Designing a minibinder for a YpoC-like protein

Our target was a YpoC-like domain-containing protein from Alkalihalophilus, or possibly one domain of it.

Target sequence: MKYSLPSNFRCEPFYNRSQSIVICSDDKPFERRLLSSYFYYDITEEERPWENPASFLPQMFVLWREREAELRSFFQKRDGKNGRMLMIAMTAVFIDALFWLNKKKVGQLQDIEAAAARLKHKPVNIEERLRFILIKPESYHSFTQLRALMNELEKLTARSKAMGEL

The site was mostly helical, with a few loop residues, and mixed aromatic rings with charged and polar side chains. We began with a 77-residue minibinder.

Starting sequence: MSKEEKEIIEKFFDDLAIENVDEFLDFMEKRGYSSEEAVKILEEFVEDFKKKEPFVKEVIKDQEKFLKKLKKEAKKR

Structure prediction before any mutation:
Amino acid sequence: MKYSLPSNFRCEPFYNRSQSIVICSDDKPFERRLLSSYFYYDITEEERPWENPASFLPQMFVLWREREAELRSFFQKRDGKNGRMLMIAMTAVFIDALFWLNKKKVGQLQDIEAAAARLKHKPVNIEERLRFILIKPESYHSFTQLRALMNELEKLTARSKAMGEL
Amino acid sequence: MSKEEKEIIEKFFDDLAIENVDEFLDFMEKRGYSSEEAVKILEEFVEDFKKKEPFVKEVIKDQEKFLKKLKKEAKKR
Repeated sequence: MKYSLPSNFRCEPFYNRSQSIVICSDDKPFERRLLSSYFYYDITEEERPWENPASFLPQMFVLWREREAELRSFFQKRDGKNGRMLMIAMTAVFIDALFWLNKKKVGQLQDIEAAAARLKHKPVNIEERLRFILIKPESYHSFTQLRALMNELEKLTARSKAMGEL
Repeated sequence: MSKEEKEIIEKFFDDLAIENVDEFLDFMEKRGYSSEEAVKILEEFVEDFKKKEPFVKEVIKDQEKFLKKLKKEAKKR
């Protein structure tokens, strides 16, 4: 099944504002879909992970741990192109995990930093910290910030699970 | 700090994992800066960064750690 990229998802750095993109539904594993088509589940509404985030968030943190090592390698090798590509993908994964923890899908990417700031469960100063990454995802400093945000999100998820809210 | 100097430091932090102070000193020397000048420029960069981006505390902490190591290593050169 094919999905046209909705206009409310046509935001840099994730998608080009000026081009139509088609998202293809296929039999890829969950993790590969997240990396190949940013916000795939929010756009297609397949599986609706925000309705049962406990079934999906642990896999996303495992994915992060694996890709964190890969990102470090790209920065050590000065592979800026692949580093930027993976930073953008993992920032999209972070945003998905953050919203799904709050039992919400990502509805649009315009002003996503401000939308994140309105969430109940979120890292402190999320608006400013996410903006920092989105302005220059290729920066090693953006990688440092994403690492911090992912660690904080995992702690928030564990707390929500322990309190029976997940 | 000049606009040119800021761009040089930003390019360094864009391209490299920041754990090797010798790489930074070599990077700056290639561009005509002594070790002493490189330390001073980075100090100014970090202070300006802290004023402009106070909410990215983990980044600031990494920069300050790197600067401390750089000062120690630059004295050996």

The target offered the rings of Phe75, Phe132, Tyr140 and His141, the positive charges of Arg78, Arg129 and Lys136, and the negative charges of Glu128 and Glu152. Every structure and outcome here was computed, and none was confirmed by experiment. Each round made substitutions in the running best, initially the starting design.

Round 1. We start with E10D and F13R. Binder Glu10 had no steady contact, while Phe13 lay against target His141 and made a backbone hydrogen bond with Tyr140. Against the running best, predicted binding was far weaker, and no reliable bound structure emerged. Trading a ring for a charge may have spoiled the packing.

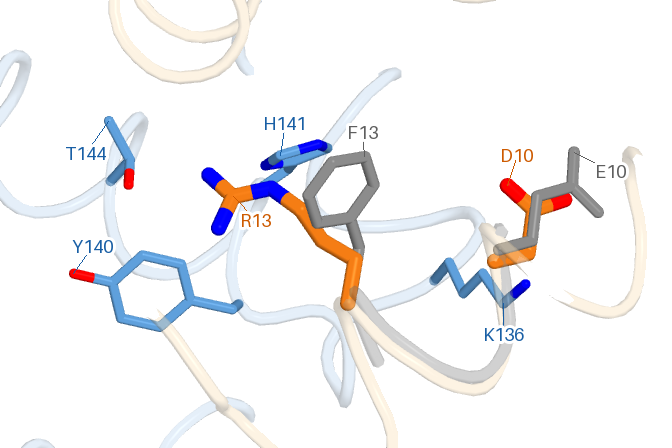
F13R and E10D laid onto the earlier design's pose near target Lys136, Tyr140, His141 and Thr144, with old side chains gray, new ones orange and target residues blue. Only one of the repeated predictions is pictured each time, with dashes for its possible hydrogen bonds; the description keeps to bonds found in a majority of the models.

Round 2. F13Y came with E58F. Binder Phe13 sat on target His141; Glu58, in helix 4, formed a salt bridge with target Arg129 and touched Ala148, close to the like charge of Glu152. Predicted affinity turned out far lower, with no trustworthy pose. Phenylalanine cannot make that salt bridge, though the added hydroxyl at 13 could also have mattered.

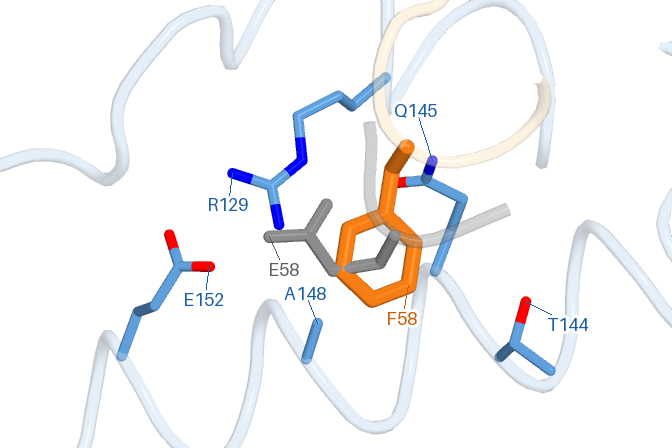
E58F with target Arg129, Ala148 and Glu152.

Round 3. A17W and E53D changed two binder loops, where Ala17 touched target Tyr140 and Glu53 touched Phe132. Modelled binding went down sharply, and the binder could not be placed with confidence. Tryptophan may have been too large for alanine's place.

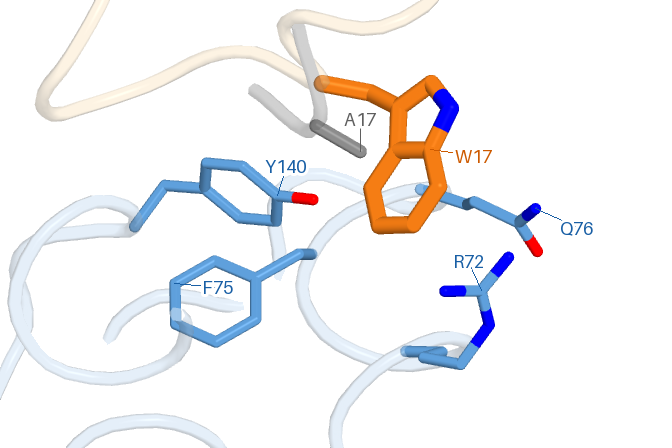
A17W with target Phe75, Gln76 and Tyr140.

Round 4. L16K and F55P replaced binder Leu16, against target Arg78, and Phe55, against Asn125 and Glu128. As a result, predicted affinity was lost. Lys16 still touched Arg78, bringing like charges together, and Pro55 had no steady contact. Binder Val56 gained packing, but Glu58 exchanged its Arg129 salt bridge for a hydrogen bond to Asn125, probably a poor trade.

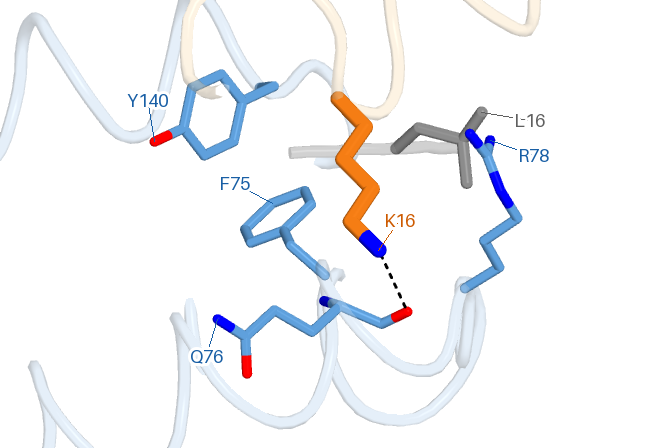
L16K with target Arg78 and Tyr140.

Round 5. Next came D15Q and D62N. Binder Asp15 only grazed target Phe75 and Arg78, while Asp62 hydrogen-bonded to Thr144. On this prediction, the pair would make binding far weaker, and no dependable pose appeared. Each removed a negative charge, but the contacts did not explain so large a drop.

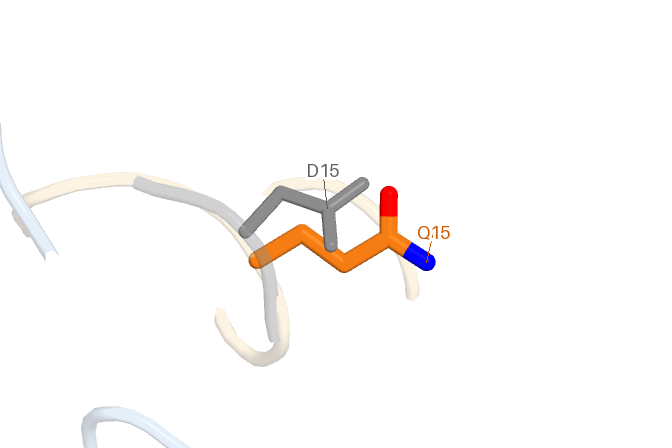
D15Q, with no target residue close enough to be drawn.

Round 6. D14A and E58N replaced the binder's salt-bridge partners for target Lys136 and Arg129, respectively. With these included, the binder was expected to fall far short of the running best, and its placement was uncertain. Losing both charge pairs was the likely cause.

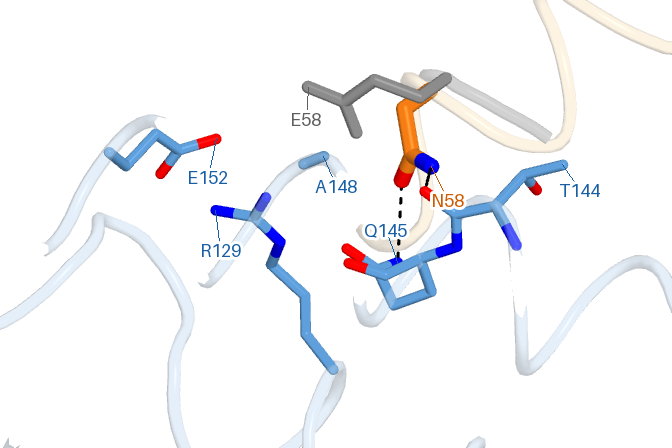
E58N with target Arg129, Ala148 and Glu152.

Round 7. A17P was paired with Q63E. Binder Ala17 touched target Tyr140, and Gln63 rested against His141 and hydrogen-bonded to it. Against the running best, modelled binding was much weaker, without a convincing pose. Glutamate lacks glutamine's hydrogen-bond donor, which might have mattered beside the histidine.

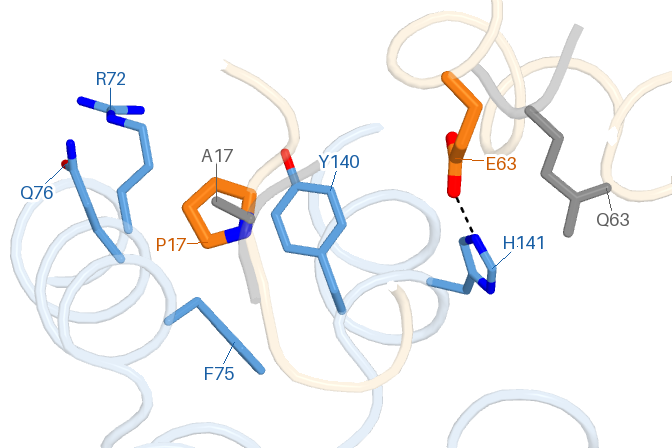
A17P and Q63E with target Phe75, Tyr140 and His141.

Round 8. A17P returned with N20Q. Binder Ala17 again started against target Tyr140, and Asn20 had no steady contact. Predicted affinity turned out higher, and this became the running best. Pro17 packed on both Phe75 and Tyr140, while the longer Gln20 reached the backbone of target Gln76 with a hydrogen bond. The backbone bond to Tyr140 passed from binder Phe13 to Asp14. Proline was evidently acceptable here, suggesting that Q63E had hurt in round 7, or that N20Q made the difference.

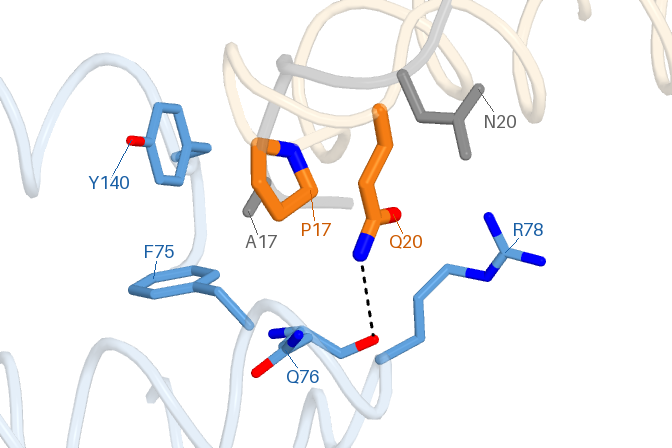
A17P and N20Q with target Phe75, Gln76 and Tyr140.

Round 9. F12E and Q20Y replaced binder Phe12, against target Arg78, and Gln20, bonded to the Gln76 backbone. Computed binding went down. Glu12 made a salt bridge with Arg78 and Tyr20 kept the backbone bond, but binder Pro17 left Phe75, and Asp14 and Gln63 lost interactions with His141. Those losses may have outweighed the new charge pair.

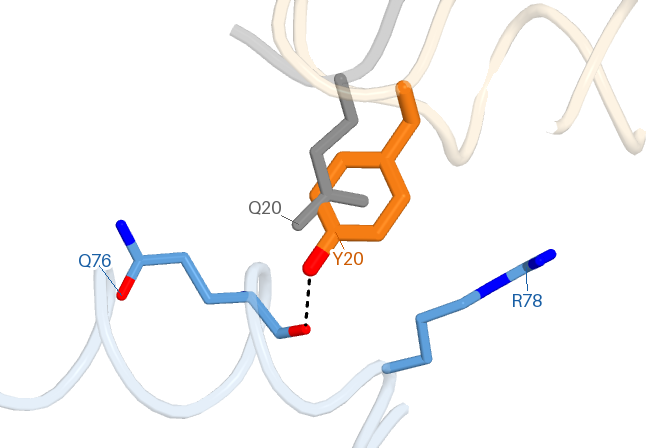
Q20Y with target Gln76 and Arg78.

Round 10. D14E and V56L each lengthened a side chain. Binder Asp14 engaged target Lys136, Tyr140 and His141, and Val56 lay against Arg129 and Phe132. Predicted affinity was gained, and both were carried forward. The new residues kept the same partners, and binder Pro17 gained contact with Gln76, while contacts elsewhere were lost. Extra reach may have improved the fit, but the contacts gave no clear explanation.

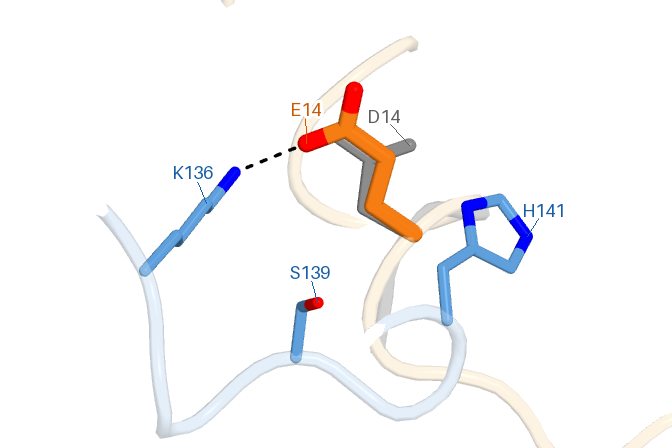
D14E with target Lys136, Ser139 and His141.

Round 11. We then had L16M and F49L. Binder Leu16 now only brushed target Arg78 and Tyr140, while Phe49, in helix 3, packed against Phe132. On this prediction, binding would be far weaker, and no reliable complex formed. Losing the contact between aromatic rings was a plausible reason.

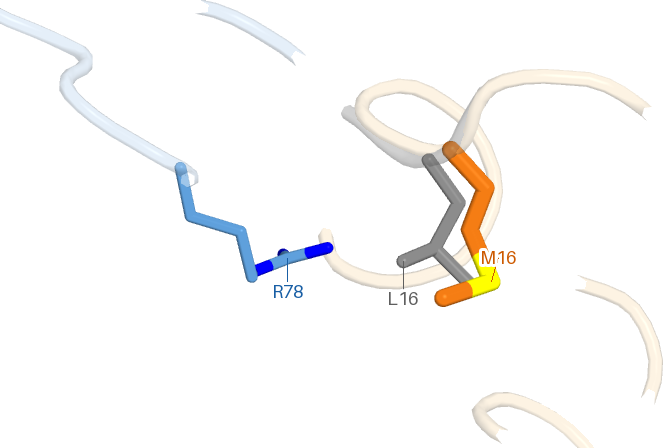
L16M with target Arg78.

Round 12. E58L and V59S changed neighbours in binder helix 4: Glu58, paired with target Arg129, and Val59, against His141 and Thr144. With both included, the binder was predicted to trail the running best by a wide margin, with no settled pose. Giving up a charge pair and a hydrophobic contact together probably cost too much.

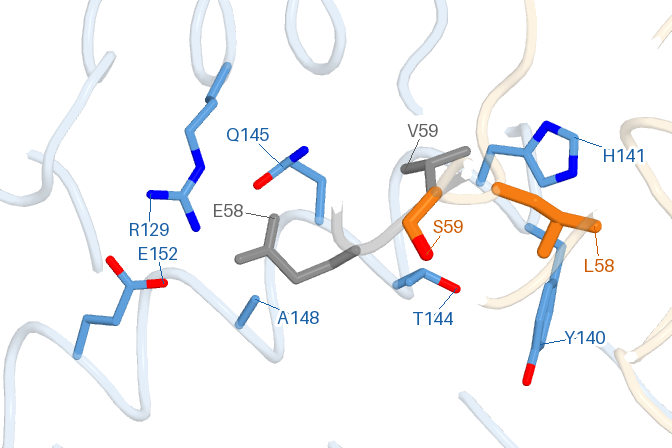
E58L and V59S laid onto the earlier design's pose near target Arg129, His141 and Thr144.

Round 13. F55K and E58T replaced binder Phe55, against target Asn125 and Glu128, and Glu58, the partner of Arg129. Against the running best, predicted binding was far weaker. Lys55 gained a salt bridge with Glu128, but Thr58 merely touched Gln145, and binder Phe13 came off His141. The new bridge apparently could not make up for what was lost.

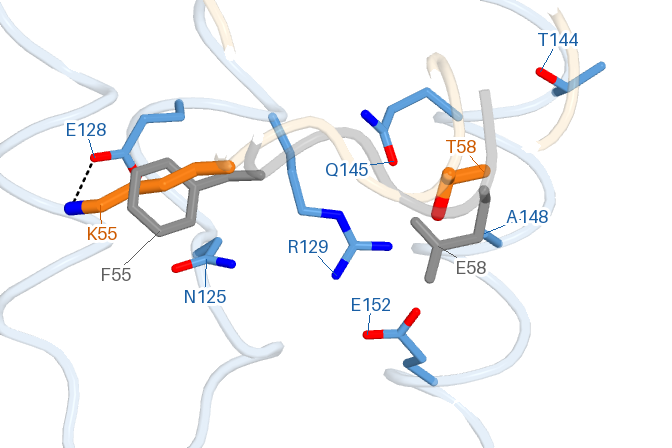
E58T and F55K with target Glu128, Arg129 and Gln145.

Round 14. D15S, E29K and D62E arrived together. Binder Asp15 skimmed the target, Glu29 had no steady contact, and Asp62 touched and hydrogen-bonded to target Thr144. Modelled affinity turned out higher, and all three were kept. Ser15 and Lys29 made little or no contact, but Glu62 held Thr144 and added a salt bridge with target Arg147, while binder Gln63 regained a hydrogen bond to His141. The longer acid plausibly helped, though it was not tested alone.

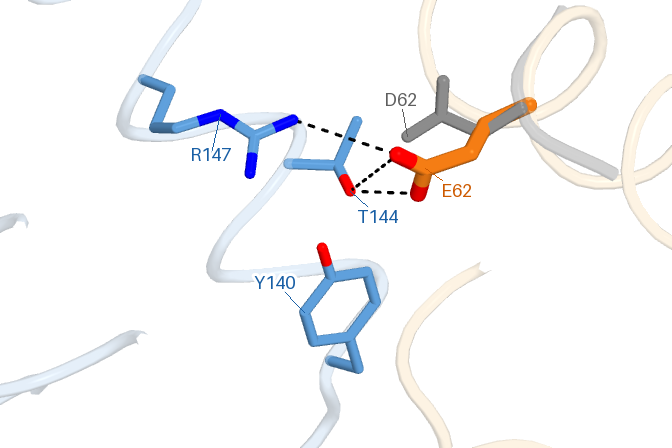
D62E with target Tyr140, Thr144 and Arg147.

Round 15. E14D, Q20L and F55G replaced binder Glu14, paired with target Lys136; Gln20, bonded to Gln76; and Phe55, against Asn125 and Glu128. Predicted binding stayed about level, so the running best stood. Asp14 kept its salt bridge and hydrogen-bonded to His141, Leu20 packed on Gln76 and Arg78, and the Gly55 backbone bonded to Asn125. Binder Glu62 lost its Arg147 bridge, so gains and losses may have cancelled.

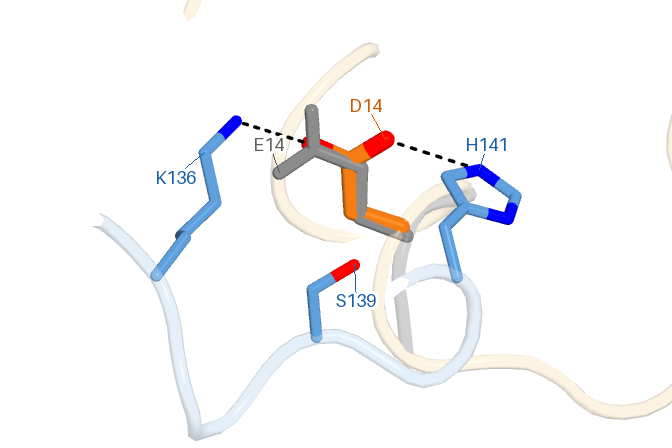
E14D with target Lys136, Ser139 and His141.

Round 16. F55N and E62H replaced binder Phe55, against target Asn125 and Glu128, and Glu62, which held Thr144 and Arg147. Computed affinity was gained, making this the running best. Asn55 kept both neighbours and hydrogen-bonded to Glu128, while His62 gave up the salt bridge and packed against Tyr140 and His141. An amide may have suited the polar patch, and a ring the aromatic one.

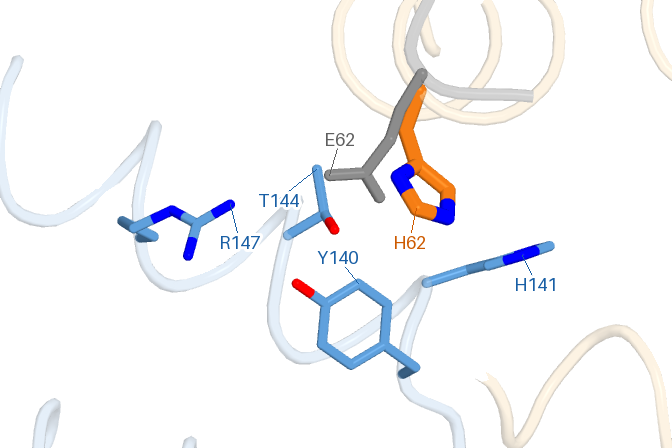
E62H with target Tyr140, His141, Thr144 and Arg147.

Round 17. P17L and Q20H replaced binder Pro17, against target Tyr140, and Gln20, bonded to the Gln76 backbone. On this prediction, binding would be weaker. Leu17 spread over Arg72, Phe75, Gln76 and Tyr140, and binder Glu19 gained a salt bridge with Arg72, but His20 lost the backbone bond. That loss, or a looser loop without proline, may have outweighed the broader contact.

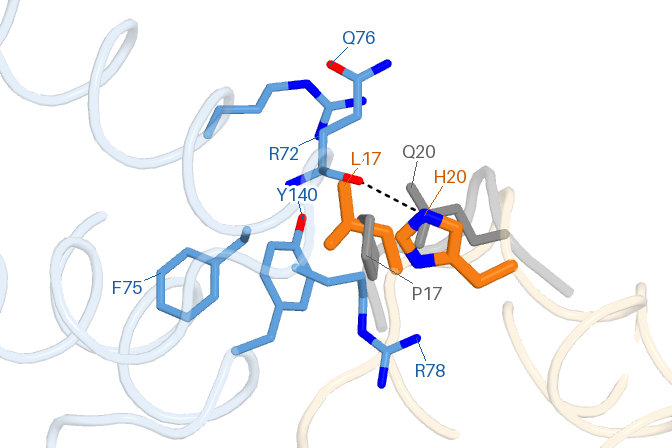
P17L and Q20H with target Arg72, Phe75, Gln76 and Tyr140.

Round 18. P17W and E58I replaced binder Pro17, on target Tyr140, and Glu58, paired with Arg129. With these included, the binder was expected to underperform the running best badly, and no credible pose was found. Either the bulky ring or the missing charge could have been responsible.

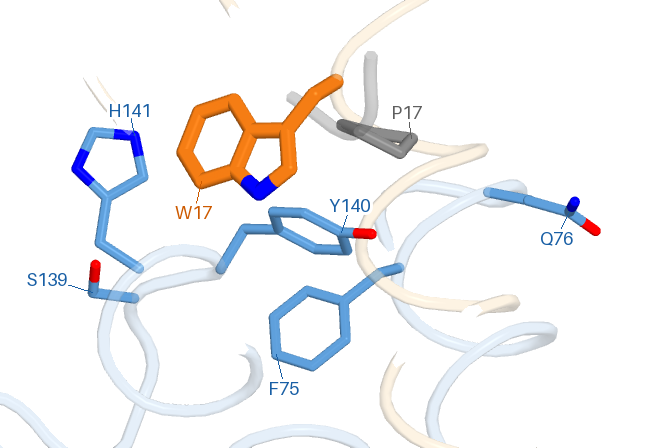
P17W laid onto the earlier design's pose near target Phe75, Gln76 and Tyr140.

The best design overall came from round 16, carrying D14E, D15S, A17P, N20Q, E29K, F55N, V56L and D62H. Its interface was modelled with confidence, and its predicted binding was far stronger than the starting design's.

Final sequence: MSKEEKEIIEKFFESLPIEQVDEFLDFMKKRGYSSEEAVKILEEFVEDFKKKEPNLKEVIKHQEKFLKKLKKEAKKR

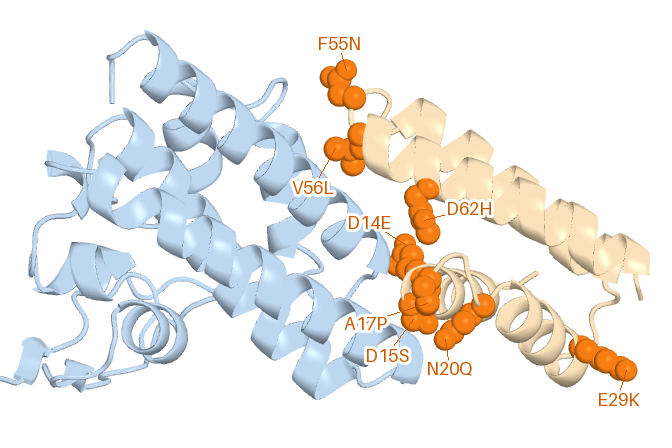
The final complex, with the target pale blue, the binder pale orange and side chains that differ from the start as orange spheres.

So what did this target want? Substitutions always came in groups, so these preferences are inferences. The predictions favored acids at binder positions 14 and 58, facing target Lys136 and Arg129, with binder Glu23 retained opposite Arg78. Every variant lacking Glu58 fared far worse. They favored hydrophobic cover for target Phe132 from binder Phe49, Leu56 and Val59, and packing around target Tyr140 and His141 from binder Phe13, Pro17 and His62. Neutral amides at binder positions 20, 55 and 63 supplied hydrogen bonds to target Gln76, Glu128 and His141.

The predictions argued against bulky residues at binder position 17, replacing Phe13 or Phe49, and giving up an established contact for a new salt bridge or broader packing on the assumption that more contact must be better.